The starting design was an antibody Fv modelled against the YcfA-like protein of Selenomonas artemidis.

Target sequence: MWMKKSELIKLLKKYGCTLVREGGNHEIWANKDDERFSVSRTKKEVPMPVVMKILKQAGIKDAGDDSI

Starting design: VH: QVQLQESGPGLVKPSETLSLTCTVSGGSVNSIFYHWGWIRQPPGKGLEWIGSIYRSKYTSYNPSLKSRVTISVDTSKNQFSLKMNSMTAADTAVYYCARHKYVFLDDPSGTVVGVFDYWGQGTLVTVSS VL: QSALTQPPSVSGAPGQRVAISCTGSSANIGAGYDVHWYQQLPRTAPKLLIYGNSNRASGVPDRFSGSQSGTSASLVITGLQPEDEADYFCQSAEDDGRIVVFGTGTKVTVL

Here is the predicted structure of the unmutated complex.
């Protein structure tokens, strides 16, 4: 499973994340608490495991999440 | 808690199109956290993943079925659907809808895996003339 | 279409140990995609049992354990109970997680 990077970027902005700087292969973002995380600059499609890691680093959580 | 329920015809004629709908309650089909999948099981046989959809846009299909399968979402009804063209007797199966959840493992590298945590009860589809 | 290969059936007496193999390829288990296991009781939907090779889902007894090596995985049931009589399916992934693959299924019979 996957999504477009452009849609992931829209989600990050919607949830208050900001682009801090661009590196060679990675962009550096900050969440609402100014915590930094990286997103691949060159990949247009993002596998869902990577999306989930980025959402977690962005502080975007499923409030209704239950354990498996 | 999330619940899924399949609906649709139990009998389909050969060469016709199967159309099934899964109604989701206790959660949103447009969630940013979950994919929504269709899995089938021929009587007395194993499970076969048909495909999954994310947020009405992003589909992934079993390569062996891709040419005749379409999965779609209706956010206004909180439903997702399966269409399968050119049905044959080999397509007789119980059809399940399921939620695809991504789970963080408790390991140093932060591994994320995808599992099917909520399933519908299943609906038998028989292909017979 | 790809499938993970499982023995069609295994059996054991109450209290015994059974093992179920799940054989994949370099495209799935051998590429490092984790293995998950589902229990399907008669006339019910599958239920998640093991995820990430060896982690038990909530409420699963510790007599169920999973492991992975090379291109294969194994589910082991120790202290076999009558209620363990069910079908068991493994699951993995391919193609950067874009494709889901299931095993062919194993019927466990308690003698």
């Amino acid at each position: 499973m996957w999504m477009k990077k452009s849609e992931l970027i829209k989600l990050l902005k919607k949830y208050g994340c900001t682009l801090v700087r661009e590196g060679g292969n990675h962009e550096i973002w900050a969440n609402k608490d100014d915590e930094r995380f990286s997103v691949s600059r060159t990949k247009k499609e993002v596998p869902m495991p990577v999306v989930m890691k980025i959402l977690k680093q962005a502080g975007i959580k499923d409030a209704g999440d239950d354990s498996i | 808690q999330v619940q899924l329920q399949e609906s649709g015809p139990g009998l389909v004629k050969p060469s016709e199109t199967l159309s099934l709908t899964c109604t989701v309650s206790g959660g949103s089909v447009n969630s940013i956290f979950y994919h929504w999948g269709w899995i089938r099981q021929p009587p007395g046989k194993g499970l076969e993943w048909i495909g999954s959809i994310y947020r009405s846009k992003y589909t992934s299909y079993n390569p062996s079925l891709k040419s005749r399968v379409t999965i779609s979402v209706d956010t206004s009804k909180n439903q997702f659907s399966l269409k399968m063209n050119s049905m044959t007797a080999a397509d007789t199966a119980v059809y399940y809808c399921a939620r695809h959840k991504y789970v963080f493992l408790d390991d140093p590298s932060g591994t994320v895996v995808g599992v099917f945590d909520y399933w519908g009860q299943g609906t038998l589809v028989t292909v017979s003339s | 279409q790809s499938a993970l290969t499982q023995p069609p059936s295994v059996s054991g007496a109450p209290g015994q140990r059974v093992a179920i193999s799940c054989t994949g390829s370099s495209a799935n288990i051998g590429a490092g995609y984790d293995v998950h296991w589902y229990q399907q009781l008669p006339r019910t939907a599958p239920k998640l049992l093991i995820y990430g090779n060896s982690n038990r889902a909530s409420g699963v007894p510790d007599r169920f354990s999973g492991s992975q090596s090379g291109t294969s995985a194994s589910l082991v049931i120790t202290g076999l109970q009558p209620e363990d009589e069910a079908d068991y399916f493994c699951q993995s992934a391919e193609d950067d997680g874009r494709i889901v693959v299931f095993g062919t299924g194993t019927k466990v019979t308690v003698l």

Binder residues are marked HC (heavy chain) or LC (light chain) and numbered sequentially along each chain; unmarked residues are the target's. Every structure and outcome here was computed, and none was measured.

CDR-H3 lay against a target helix, with HC Tyr102 and HC Phe104 covering the face from Met48 to Lys56. CDR-H1 met the loop around Asp62, while CDR-H2 and CDR-L3 gathered around the target's N-terminus. At the target's other end, HC Lys101 paired with Asp65, and Ile68 rested between the antibody chains.

Round 1 made HC F33Y and HC Y118L, which, judged against the starting reference, conferred diminished predicted binding. HC Phe33 had lain against Ile60, Lys61 and Asp62. Tyrosine added hydrogen bonds to the Leu55 and Ile60 backbone, but neighbouring HC Tyr34 lost its hold on Asp62, which may have outweighed that gain. HC position 118 had no lasting contact in either form.

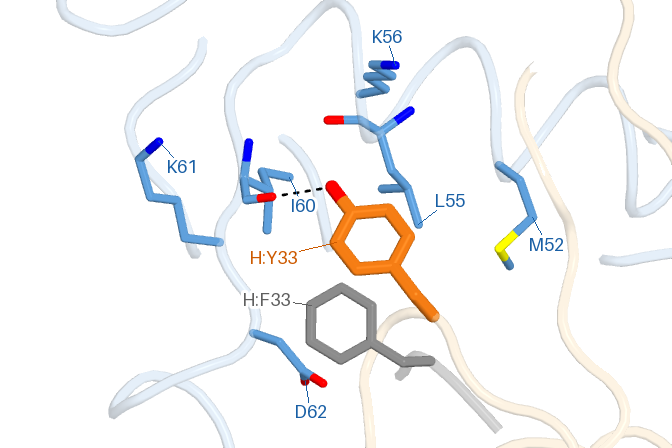
HC F33Y beside Leu55, Ile60 and Asp62, with the old side chain gray, the new one orange and target residues blue. Only one of the repeated predictions is pictured each time, with dashes for its possible hydrogen bonds; some don't hold up in repeat predictions, and the text doesn't count them.

In round 2, the HC H35V and HC Y102K substitutions greatly reduced predicted affinity. Both original rings had touched Met1 and Met48, and HC Tyr102 also covered Pro49 and Met52. The variant could not be placed reliably, so its contacts were unknown. A charged lysine plausibly suited this nonpolar patch poorly, though the valine may have contributed.

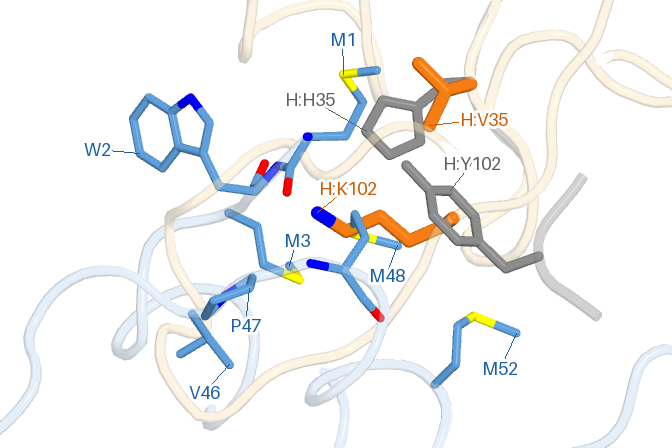
HC Y102K and HC H35V laid onto the earlier design's pose, near Met1, Met48 and Met52.

Round 3 paired HC Y102H with HC F104L, and the bottom line was much poorer predicted binding. Of the tyrosine's partners, histidine kept only Met52. Leucine still reached Lys56 but no longer Met52 or Lys53. A new salt bridge from HC Arg99 to Asp65 apparently could not offset the thinner coverage of the helix.

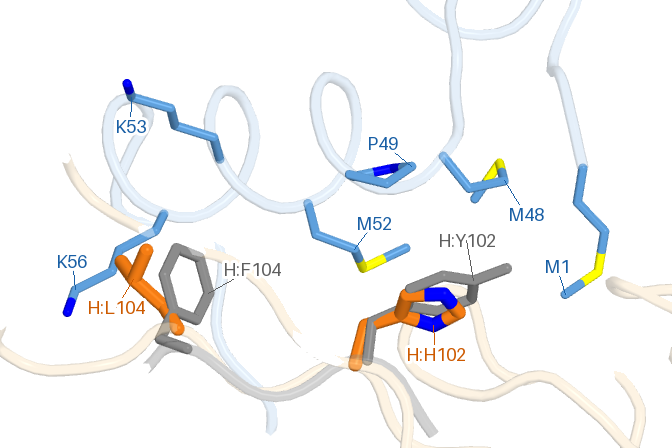
HC Y102H and HC F104L with Met48, Pro49, Met52, Lys53 and Lys56.

In round 4, the HC F33Y, HC Y34F form was predicted to grip the target less tightly. HC Tyr33 again bonded to the Leu55 and Ile60 backbone. Lacking a hydroxyl, HC Phe34 gave up the hydrogen bond to Asp62 and leaned on Asp65. Other CDR-H1 residues picked up bonds to Asp62, but these seemed an inadequate substitute.

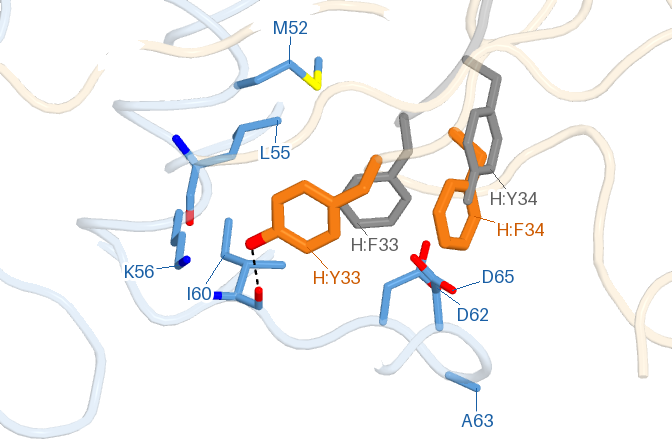
HC F33Y and HC Y34F with Leu55, Ile60, Asp62 and Asp65.

Round 5 evaluated LC S58G with LC R98Q, a binder expected to bind more weakly than the reference. Glycine preserved the main-chain hydrogen bond to Ile68. Glutamine stayed against Trp2 and bonded to the Met1 backbone, but forfeited the arginine's salt bridge with Glu45. That charge pair was a likely cost, as was the HC Tyr34 bond to Asp62, which also disappeared.

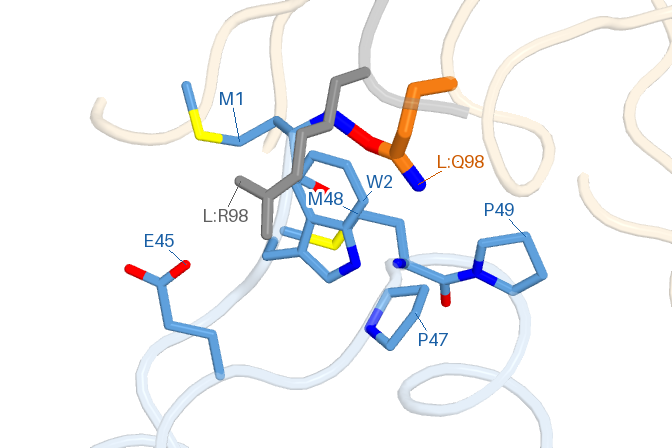
LC R98Q with Met1, Trp2 and Glu45.

Judged against the reference, HC Y102F and HC V115I in round 6 conferred diminished binding in the prediction. Phenylalanine retained Pro49 and Met52 but lost Met1 and Met48, suggesting that the tyrosine's hydroxyl had helped position the ring. The larger HC Ile115 turned a glancing contact with Ile68 into a fuller one without rescuing the pair.

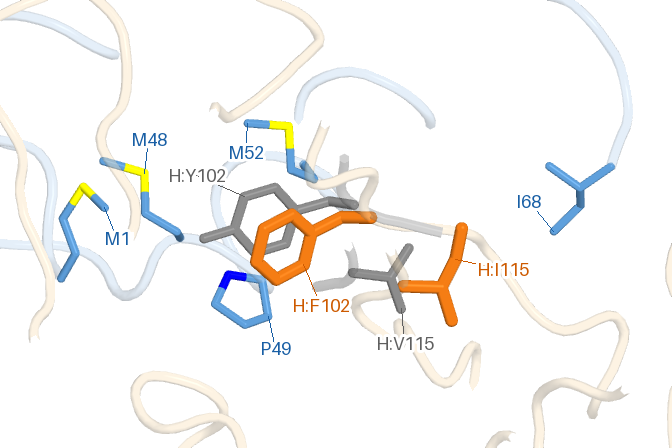
HC Y102F and HC V115I with Met48, Pro49, Met52 and Ile68.

The round 7 substitutions, HC Y34F and LC Y51R, sharply reduced computed affinity. HC Phe34 left Asp62 for Asp66, and the arginine did not replace the aromatic surface that LC Tyr51 had offered Ile68. HC Lys101 also lost its salt bridge with Asp65 and its bond to the Asp66 backbone, so the hold on the target's tail appeared to loosen broadly.

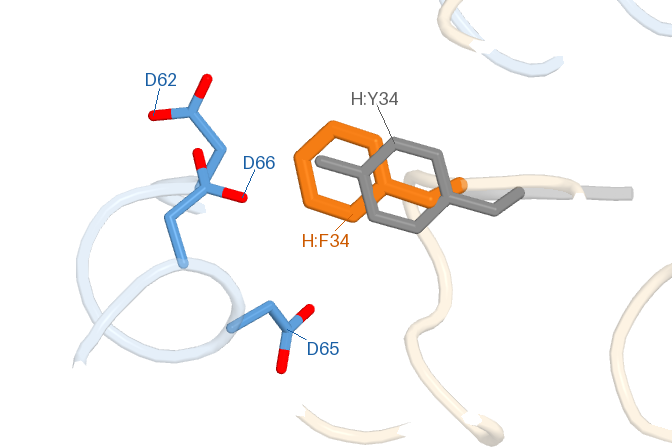
HC Y34F with Asp62, Asp65 and Asp66.

For HC H35I with HC S109L in round 8, the result was improved predicted binding. Isoleucine met Met1 and Met48 as histidine had, perhaps fitting the methionines more comfortably. HC Ser109 had only grazed Lys53, whereas HC Leu109 hydrogen-bonded to it through the backbone, hinting at a shift in the loop. Neither edit could be credited alone, and both were carried forward as the new reference.

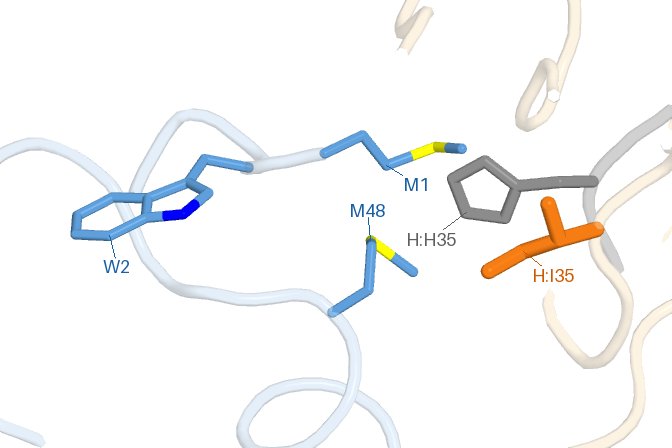
HC H35I with Met1, Trp2 and Met48.

The HC F33L, HC Y102R form in round 9 was modelled as gripping far less tightly. The edits removed the ring lying along Ile60 to Asp62 and the ring covering Met48, Pro49 and Met52. No trustworthy bound arrangement emerged, so a mismatch between arginine's charge and that nonpolar patch remained an inference.

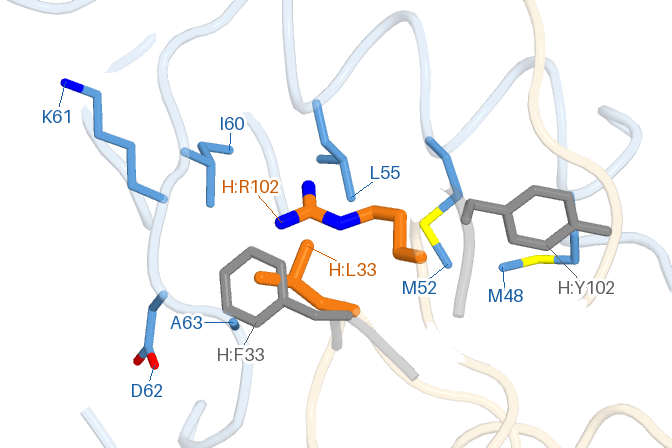
HC F33L and HC Y102R with Met48, Met52, Ile60 and Asp62.

Round 10 evaluated HC Y58R and HC T59A, giving a binder predicted to bind about as strongly as the reference. Arginine exchanged the tyrosine's contacts with Met1 and Met3 for Trp2 and Lys4. It formed a salt bridge with Glu7, but HC Lys57 lost its own, and the new charge sat close to positive Lys4. These changes may have cancelled. HC position 59 only brushed Met1 either way, and neither edit was kept.

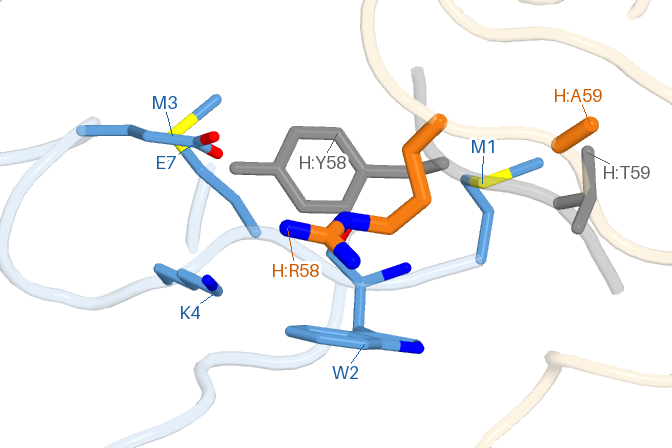
HC Y58R and HC T59A with Met1, Trp2, Met3, Lys4 and Glu7.

Round 11 introduced HC H100L and LC D95G, which conferred improved predicted binding relative to the reference. Neither position touched the target consistently in the reference or the variant, so direct contacts did not explain the gain. Nearby, LC Asp96 left Pro47 and made a backbone hydrogen bond to Trp2, while HC Val112 settled against Pro49, possibly reflecting better-seated loops. This variant became the reference.

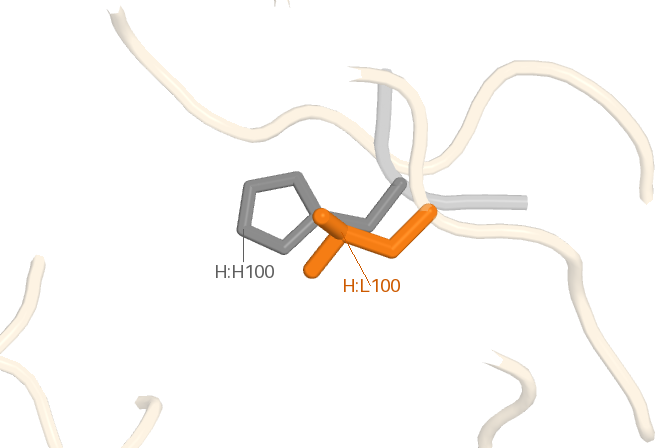
HC H100L, with no target residue close enough to be drawn.

In round 12, HC I35N and HC T111S were roughly neutral for predicted affinity and were not retained. Asparagine kept Met1 but let go of Met48, while HC Ser60 gained contact with Met1. HC position 111 stayed clear of steady contact. Tolerance of a polar residue suggested that HC position 35 did not strictly need a hydrophobic side chain.

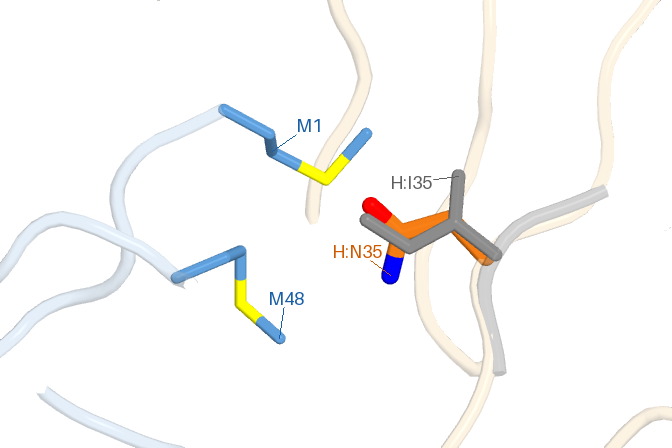
HC I35N with Met1 and Met48.

The bottom line on round 13, HC R55H with LC S58G, was predicted binding essentially unaffected, and the reference stood. Histidine removed a positive charge near Lys14, to no evident benefit. Glycine again kept the backbone bond to Ile68. Its tolerance here pointed toward LC R98Q as the costlier edit in round 5, although the backgrounds differed.

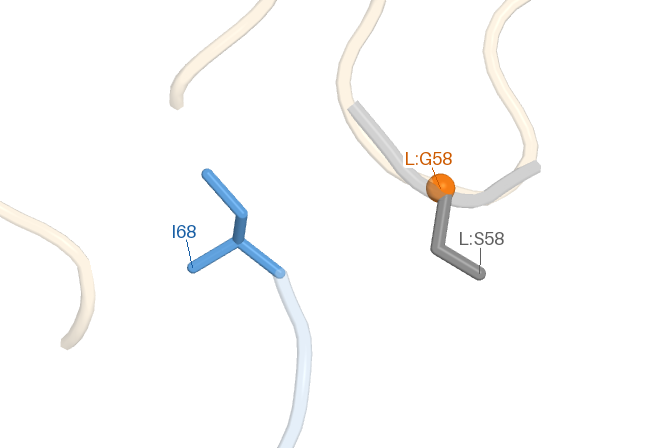
LC S58G beside Ile68.

In round 14, the HC Y34N, LC S58T form was expected to hold the target less tightly. Threonine kept the main-chain link to Ile68 and added hydrogen bonds to Ser67 and the Ile68 backbone. The short asparagine, however, scarcely reached Asp62, which the tyrosine had both touched and hydrogen-bonded. That loss probably outweighed the additions.

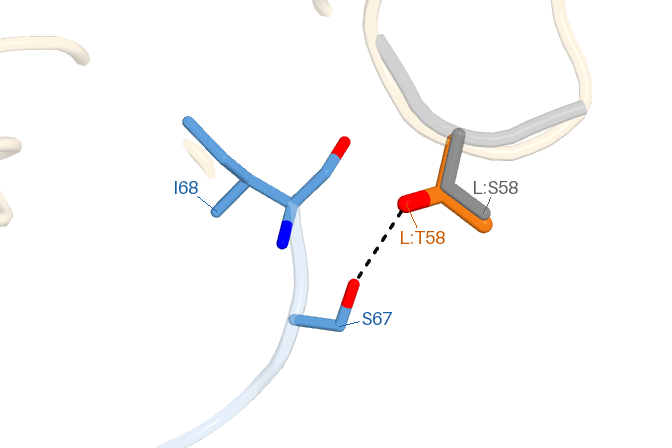
LC S58T with Ser67 and Ile68.

Round 15 evaluated HC I35S and HC R55Q, and this binder was computed to bind about as strongly as the reference. Serine lost Met48 and only skimmed Met1, while glutamine removed the like charge near Lys14. Either relieved repulsion balanced the lost packing, or neither mattered much. The edits were set aside.

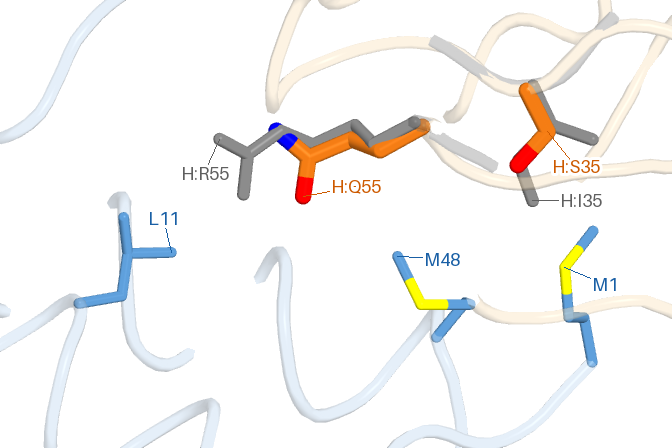
HC I35S and HC R55Q with Met1, Leu11 and Met48.

Judged against the reference, HC Y54D and HC G110R in round 16 conferred no appreciable change in predicted binding and were not adopted. Aspartate abandoned the tyrosine's contacts with Met1, Met3 and Met48 for a faint one with Trp2. Arginine lost the glycine's backbone bond to Lys53 and approached positive Lys56. New packing elsewhere, including HC Trp49 against Met1, may have compensated, but the contacts did not fully explain the tolerance.

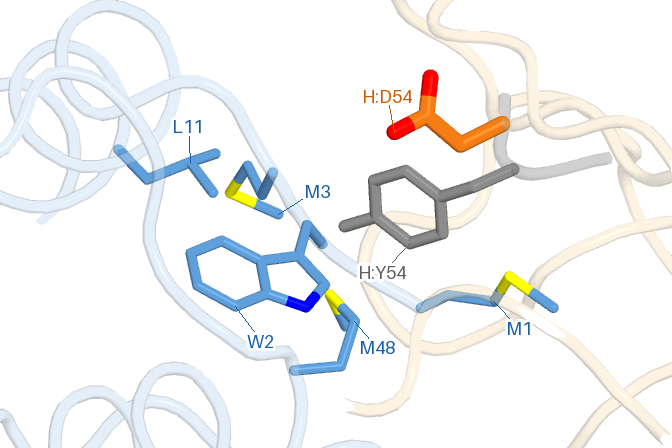
HC Y54D with Met1, Trp2, Met3 and Met48.

In round 17, the HC I35H and HC V103A substitutions reduced predicted affinity. The restored histidine still touched Met1 and Met48, but HC Tyr54 lost both, and HC Tyr58 lost Met1. Alanine still met Ile68, with less nonpolar surface to offer than valine. Either the rearrangement or the smaller side chain could have been responsible.

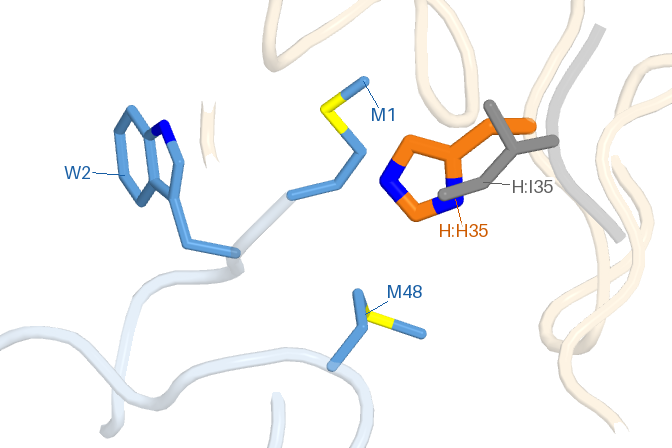
HC I35H with Met1, Trp2 and Met48.

The best design overall was the round 11 reference, carrying HC H35I, HC H100L, HC S109L and LC D95G. Its predicted binding was far better than the starting design's.

Final design: VH: QVQLQESGPGLVKPSETLSLTCTVSGGSVNSIFYIWGWIRQPPGKGLEWIGSIYRSKYTSYNPSLKSRVTISVDTSKNQFSLKMNSMTAADTAVYYCARLKYVFLDDPLGTVVGVFDYWGQGTLVTVSS VL: QSALTQPPSVSGAPGQRVAISCTGSSANIGAGYDVHWYQQLPRTAPKLLIYGNSNRASGVPDRFSGSQSGTSASLVITGLQPEDEADYFCQSAEGDGRIVVFGTGTKVTVL

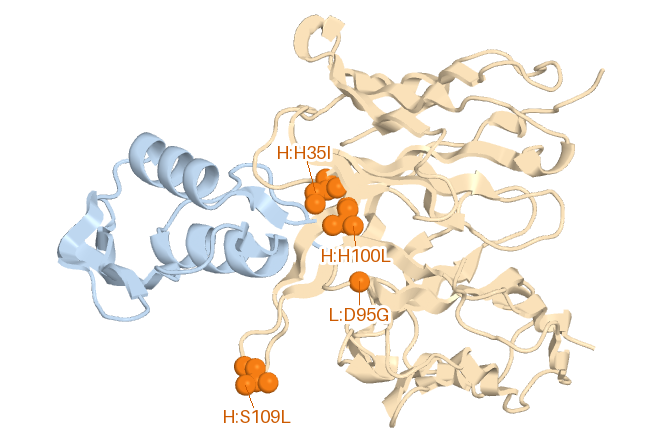
The whole final complex, with the target pale blue, the binder pale orange and side chains that differ from the start as orange spheres.

Because edits always came in pairs, the preferences of single positions were inferred. The predictions favored large aromatics on the target's Met48 to Lys56 helix, above all HC Tyr102, with HC Phe104 alongside and backbone bonds from HC Leu109 and HC Gly110 to Lys53. On the Asp62 loop they favored HC Phe33 and HC Tyr34; every variant seen to lose that tyrosine's hydrogen bond fared worse. They also favored positive partners for the target's acids, HC Lys101 for Asp65 and LC Arg98 for Glu45, and nonpolar surface around Ile68 from LC Tyr51 and HC Val103.

Beside Met1 and Met48, isoleucine, asparagine and serine all served at HC position 35, while histidine looked less suitable. HC Leu100 and LC Gly95 were favored as a pair despite lacking steady contacts, and HC positions 54, 55, 58 and 110 tolerated change. The predictions argued against charging or shrinking HC Tyr102, even by a hydroxyl, and against trading the established aromatic contacts for extra hydrogen bonds elsewhere.